Target: phage virion morphogenesis family protein, possibly a single domain of it: MDINGLVNKITNDVAVELNEEYKRNFERKAFFDQAWPVSKFKNAKGSAMMRTGALRRSIKYNVVTGMITWSSSLPYAKINNEGGEITVTVQMQKFFWAMYYKAAGAITTKKDGSASKSKKNERLTGEAGQWKALALKKVGSKIKITKRQFIGNHPQVTVIVKKHADNHLHIIDSYIKNHLRR

Starting nanobody, numbered sequentially along the chain: QVQLVESGGGLVQAGGSLRLSCAASGSPTNEIRMGWYRQAPGKERELVAAITYRGYTMYADSVKGRFTISRDNAKNTVYLQMNSLKPEDTAVYYCNFISFKMGSERFLVLDYWGKGTPVTVSS

Structure prediction before any mutation:
């Protein structure tokens, strides 16, 4: 197995384990050992852009030789990871309204037109309300997004990478020794 | 940015010894493997010795028992102790580091090469 084959195997094994560890950060409510800020009563804990289930499900990765790239299907994933402030634009309002209608449209109703009482409908009603609250913010207003890092560099990344590198370096070394013994 | 700096090369008589050093200049790197390669005139570059971050070593058959690779983890430096030198060891010796980098959304495996340090072994 050549060096490119070794790099591919290391990269693939790192991608699998590191992606699982990044998703576990949502269960830890921490970036490995760095706890996320604790939500307070005034904090919009249920804000639609801060919902951890959606963020966790949105994480994707792509692997090519010697490279792993993470991405998200959610346009607000990066600001959650880094923290910061966004300024409401017309295009963002359109996105917030679209998400409101998507959540509201999924609510099931009784024959009289009222919403059925279920845990799913309660969640959707809360989510729709959160998207509507965002959509009603004036253009130019600011939204502060608390940093809740789930992807990035950390000393544990080094531990994971070196573990997989060692595993495959032994395989390559064994192959070279077997072919050099002649 | 990151450069590998070799030192310790030169002219030596057969049977003599040299110690090569290679250190990364600039930002620290996350090294996985360090190694020494050599290239004699008209020949292909060949692996001489390698060492992993955990200390596992390997050597070309032509240098086993004569050369010793070692590393100083604190300095990100790799050494090649060359004893019982022969004229056929005459070459340019290149340092190689394999490392990785994790950015905000991208992980990379990287390899670096030094400019080389010439070693001449006279008979």
């Amino acid at each position: 197995m050549d060096i490119n084959g070794l790099v591919n195997k290391i990269t693939n094994d790192v991608a699998v384990e590191l992606n699982e560890e990044y998703k576990r950060n949502f269960e830890r409510k921490a970036f490995f050992d760095q706890a996320w800020p604790v939500s307070k009563f005034k904090n919009a804990k249920g804000s639609a852009m801060m919902r951890t289930g959606a963020l966790r499900r949105s994480i994707k990765y792509n692997v090519v030789t010697g490279m792993i790239t993470w991405s998200s299907s959610l346009p607000y994933a990066k600001i959650n990871n880094e923290g910061g402030e966004i300024t409401v634009t017309v295009q963002m309002q359109k996105f917030f309204w679209a998400m409101y209608y998507k959540a509201a449209g999924a609510i099931t109703t009784k024959k009289d037109g009222s919403a059925s009482k279920s845990k799913k409908n309660e969640r959707l009603t809360g989510e729709a309300g959160q998207w509507k609250a965002l959509a009603l913010k004036k253009v130019g207003s600011k939204i502060k997004i608390t940093k809740r890092q789930f992807i990035g560099n950390h000393p544990q990344v080094t531990v994971i990478v070196k573990k997989h590198a060692d595993n495959h370096l032994h395989i390559i070394d064994s192959y070279i020794k077997n072919h050099l013994r002649r | 940015q990151v450069q590998l700096v070799e030192s310790g090369g030169g002219l030596v008589q057969a049977g003599g010894s040299l110690r090569l050093s290679c250190a990364a200049s600039g930002s620290p790197t996350n090294e996985i493997r360090m190694g020494w390669y050599r290239q004699a005139p008209g020949k292909e570059r060949e692996l001489v010795a390698a060492i992993t971050y955990r200390g596992y070593t390997m050597y070309a058959d032509s240098v086993k028992g004569r050369f010793t690779i070692s590393r100083d983890n604190a300095k990100n430096t790799v050494y090649l102790q060359m004893n019982s030198l022969k004229p056929e060891d005459t070459a340019v010796y290149y340092c190689n580091f394999i490392s990785f980098k994790m950015g905000s959304e991208r992980f990379l495996v990287l390899d670096y090469w030094g400019k080389g340090t010439p070693v001449t072994v006279s008979s």

All structures and outcomes here were computed, and none was checked by experiment.

## Design 1: Y53T/F100L

Binder Y53 in CDR2 lay against target K162 and D166, and F100 in CDR3 against T158 and V161. With both replaced, the design scored far below the start. No reliable pose emerged, and the loss could not be assigned to either edit.

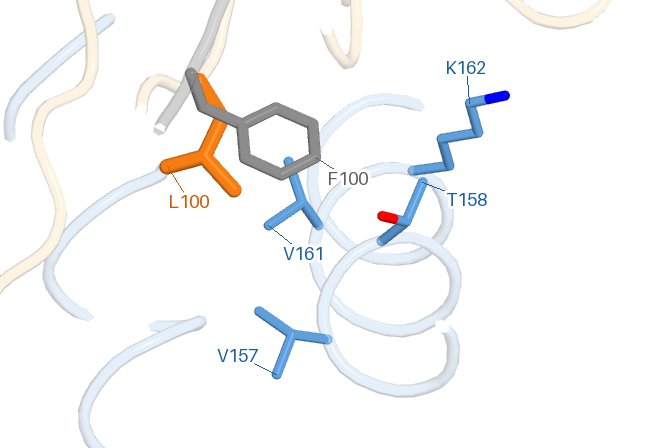
F100L near target T158 and V161, with the old side chain gray, the new one orange and target residues blue. Here and below, any dashes link polar atoms that lie close in one sampled model; the text counts only contacts that most of the models share.

## Design 2: F107L

In CDR3, F107 contacted target V14, I68, W70 and V161, and its backbone hydrogen-bonded to that of I68. Leucine was computed to be strongly unfavorable against the start. The smaller side chain may have underfilled this hydrophobic patch, but the pose was too uncertain to tell.

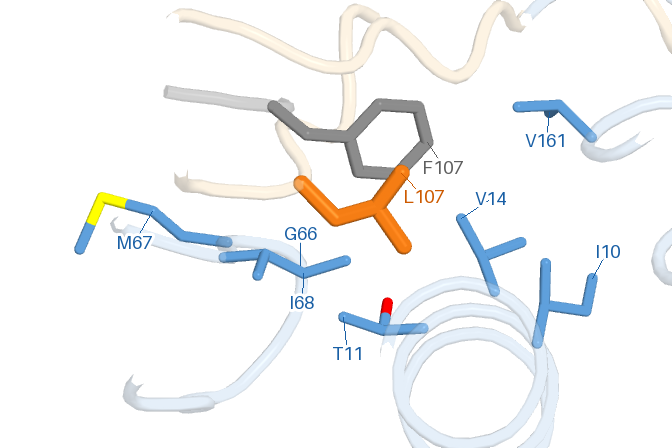
F107L overlaid on the earlier pose, near target V14, I68 and V161.

## Design 3: Y56R

Y56 in CDR2 rested on target D173. With arginine, the modelled interaction got stronger, and this became the running best. R56 lay against target D166 and H170, hydrogen-bonding to the latter. A long, positive side chain probably suited this aspartate-bearing stretch of helix.

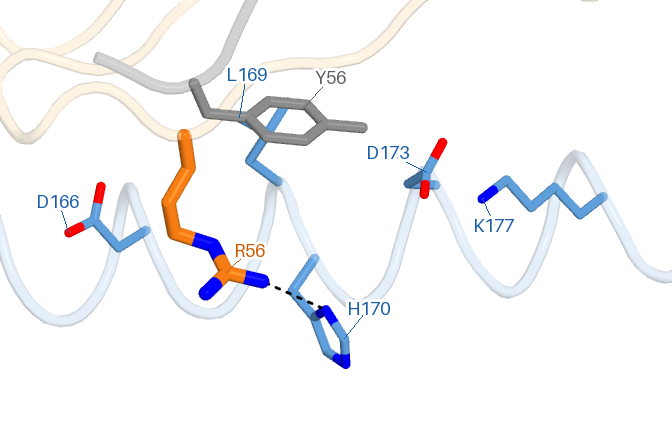
Y56R near target D166, H170 and D173.

## Design 4: F107L

F107, still touching target V14, I68, W70 and V161, was changed to leucine again, now alongside R56. The design scored above the running best and replaced it. L107 kept the backbone bond and the packing on I68 and W70, but left V14 and V161. Binder M58 and V109 also lost packing on target I172 and G66, respectively. These losses did not explain the gain. The contrast with design 2 suggested that leucine worked only once R56 helped settle the pose.

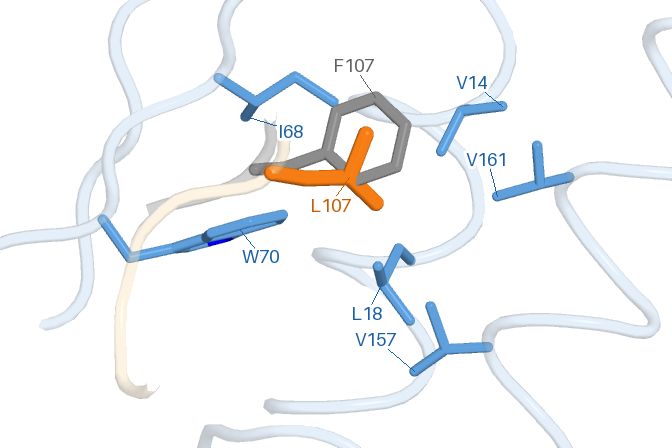
F107L near target V14, I68, W70 and V161.

## Design 5: M102F

M102 in CDR3 touched target W70, G152, N153 and V157. Phenylalanine scored level with the running best and was not kept. The ring traded V157 for Y22, while binder R106 reached target T69 and binder E105 neared the like-charged target E82. The site seemed to accept either large nonpolar residue.

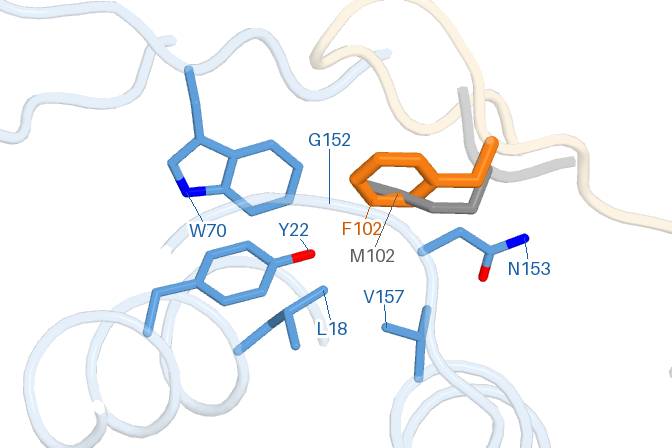
M102F near target Y22, W70, G152, N153 and V157.

## Design 6: Y59W

Y59 in CDR2 had no persistent contact with the target. The edit was computed to be neutral and was dropped. Tryptophan stayed off the interface too, which probably explained the result, although neighboring M58 regained target I172.

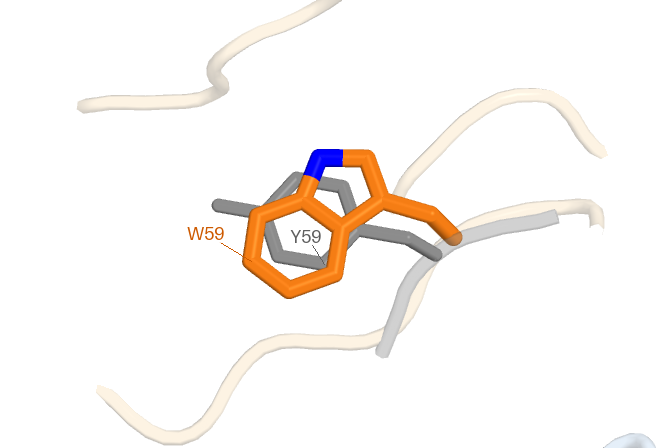
Y59W, with no target residue close enough to draw.

## Design 7: T52S/Y53S

In CDR2, T52 hydrogen-bonded to target D166 and touched L169, while Y53 lay against K162. Paired serines strengthened the modelled interaction and gave a new running best. S52 kept the D166 bond but left L169, S53 still touched K162, and binder R54 gained target K163. Smaller side chains may have let the loop settle against the helix, though neither edit was tested alone.

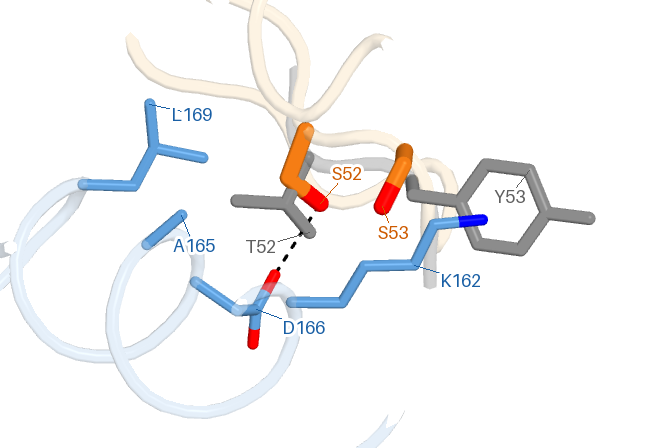
T52S/Y53S near target K162, D166 and L169.

## Design 8: G103S

G103 in CDR3 only grazed target G152 and N153. Serine left the predicted interaction essentially unchanged, so glycine stayed. S103 was equally peripheral, apparently with little to grip. Binder M58 exchanged target D173 for H170, and M102 lost target V157.

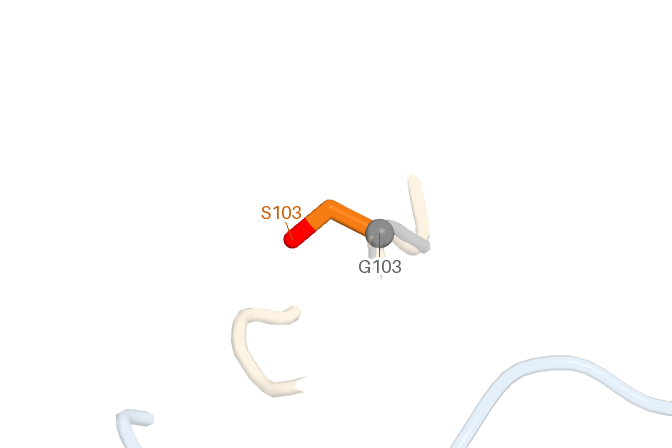
G103S, with no target residue within drawing range.

## Design 9: G103D

The same glycine, at the fringe of target G152 and N153, became aspartate. This scored on a par with the running best and was set aside. D103 just brushed N153, while binder M58 lost target D173 and M102 lost V157. The position seemed too marginal for a negative charge to matter.

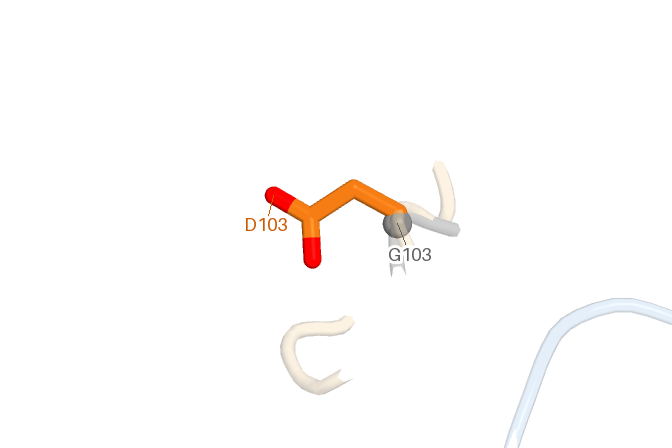
G103D, shown without nearby target residues.

## Design 10: E105R

E105 in CDR3 made a backbone hydrogen bond with target W70. Reversing its charge made the modelled interaction much weaker than in the running best. The pose shifted, and the backbone of R105 bonded to I68 instead. Binder Y37, R45 and S52 picked up target I176, L180 and L169, respectively, but I32 lost V161, R33 lost L6 and S52 lost D166. Arginine apparently upset the alignment of CDR3 along the target strand, even though the original bond involved no side chain.

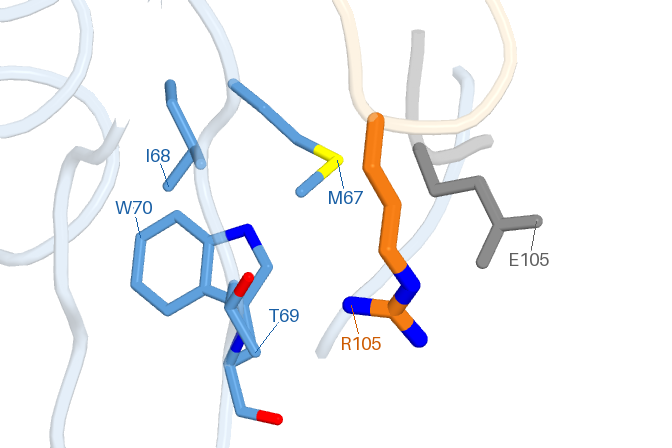
E105R near target I68 and W70, with the old binder overlaid on the new pose.

## Design 11: R106V

R106 in CDR3 leaned on target M67. Valine scored about the same as the running best and was not adopted. It also touched M67, and binder E105 drew near target E82. The contact probably relied on nonpolar atoms, with no need for a charge.

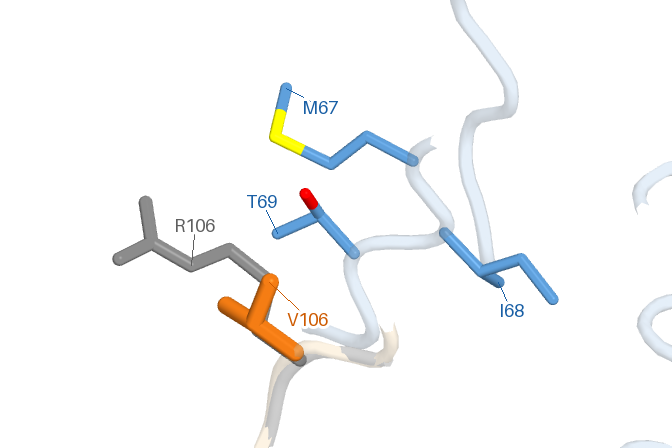
R106V near target M67, I68 and T69.

## Design 12: S52Y/S53Y

Binder S52 hydrogen-bonded to target D166, and S53 touched K162. Tyrosine at both was computed to be highly unfavorable and was discarded. In a different pose, Y52 lay on L169 and bonded to D173, while Y53 retained K162. Earlier running bests had carried Y53, so bulk at 52 was the likelier cause, though it was not isolated.

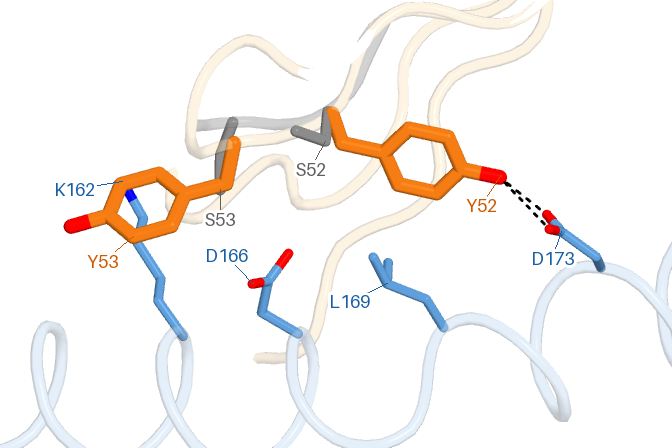
S52Y/S53Y near target K162, D166, L169 and D173, with the old binder overlaid on the new pose.

## Design 13: I98L

I98 in CDR3 sat against target I3 and L6. Leucine made no clear difference to the modelled interaction, and isoleucine was retained. L98 added target V7, while binder D111 lost I3. Either isomer seemed to suit this aliphatic surface.

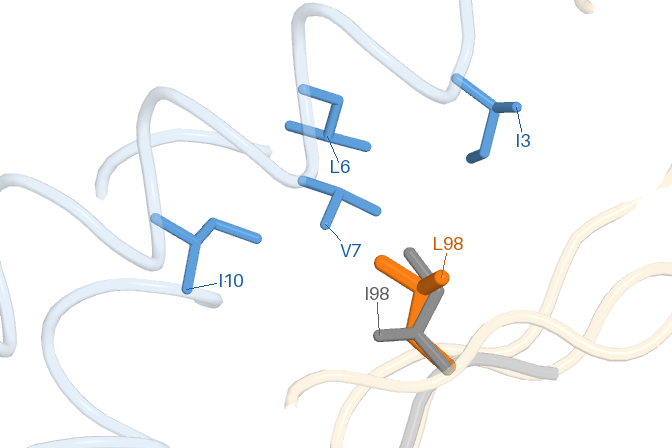
I98L near target I3, L6, V7 and I10.

## Design 14: M58I

M58 in CDR2 contacted target L169 and D173. The isoleucine design tied with the running best, which stayed in place. I58 touched the same residues, suggesting that a branched hydrophobic side chain served as well as a flexible one.

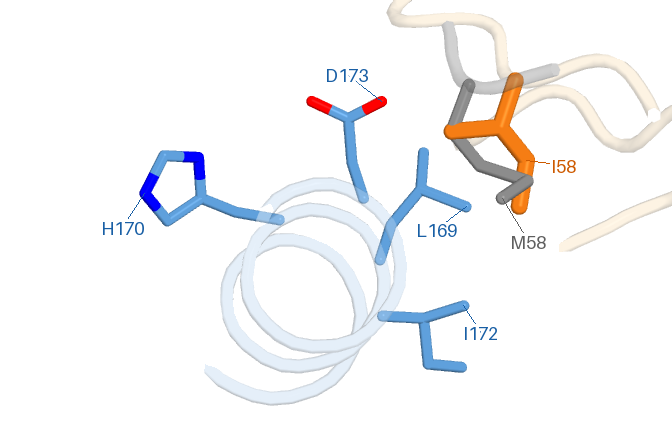
M58I near target L169 and D173.

## Design 15: S52R/R56P

Binder S52 hydrogen-bonded to target D166, while R56 formed a salt bridge with D166 and a hydrogen bond with H170. The double edit scored far below the running best. The pose changed, with R52 forming a salt bridge to D173 and P56 making no lasting contact. Losing the bonds to D166 and H170 probably hurt, and proline may have distorted the loop, but these effects could not be separated.

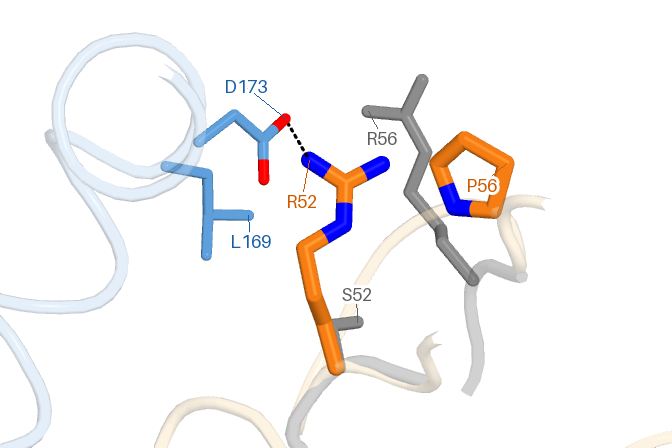
S52R/R56P near target L169 and D173, with the old binder overlaid on the new pose.

## Design 16: L108M

L108 in CDR3 rested against target M67. Methionine was computed to be neither favorable nor unfavorable and was not carried forward. It preserved the contact, as expected for a nonpolar residue of similar size.

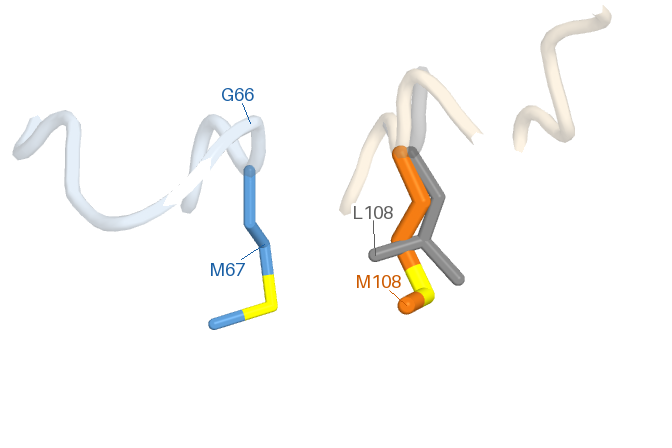
L108M near target G66 and M67.

## Design 17: T57D

T57 in CDR2 only skimmed target L169. With aspartate, the modelled interaction held steady, and the running best stood. D57 was just as lightly engaged, so its charge probably had little effect on the interface.

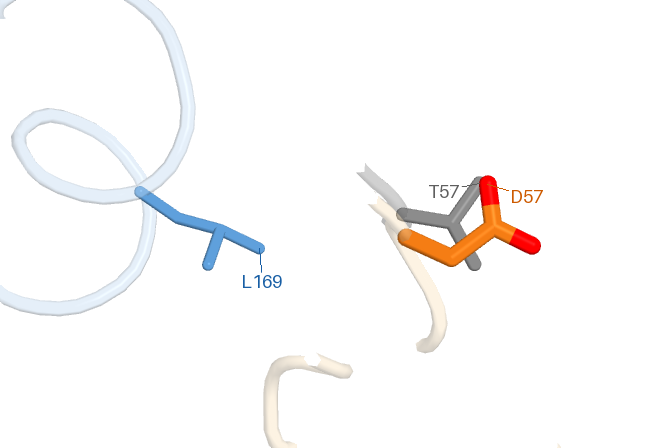
T57D near target L169.

## What the predictions favor

The overall best was design 7, carrying T52S/Y53S/Y56R/F107L. It scored far above the start and had a confidently predicted interface.

Final nanobody: QVQLVESGGGLVQAGGSLRLSCAASGSPTNEIRMGWYRQAPGKERELVAAISSRGRTMYADSVKGRFTISRDNAKNTVYLQMNSLKPEDTAVYYCNFISFKMGSERLLVLDYWGKGTPVTVSS

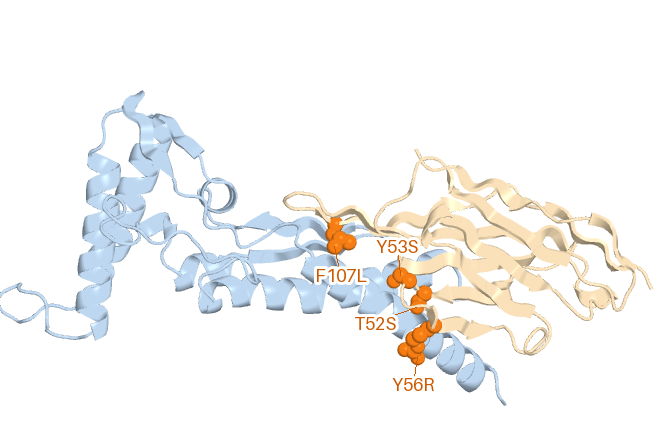
The final complex, with the target pale blue, the binder pale orange and side chains changed from the start as orange spheres.

Along the target's strand, the predictions favored a CDR3 held by backbone hydrogen bonds from binder E105, L107 and V109 to target W70, I68 and G66, respectively. Nonpolar side chains surrounded this pairing, with binder I98 on target I3 and L6, F100 on T158 and V161, M102 and L107 on W70, and V109 on V7 and T11. Leucine at 107 was favored only with R56 present. Binder positions 58, 98, 102, 106 and 108 accepted the hydrophobic alternatives tried, while edits at the peripheral positions 57, 59 and 103 gained nothing.

On the target helix around D166, the predictions favored small polar residues at binder 52 and 53, with a hydroxyl at 52 bonding to D166, and arginine at 56 reaching D166 and H170. They argued against arginine at 105 and against the paired edits that put a large residue at 52, one of which also put proline at 56. Each of these displaced the binder, and the new contacts did not make up the predicted loss.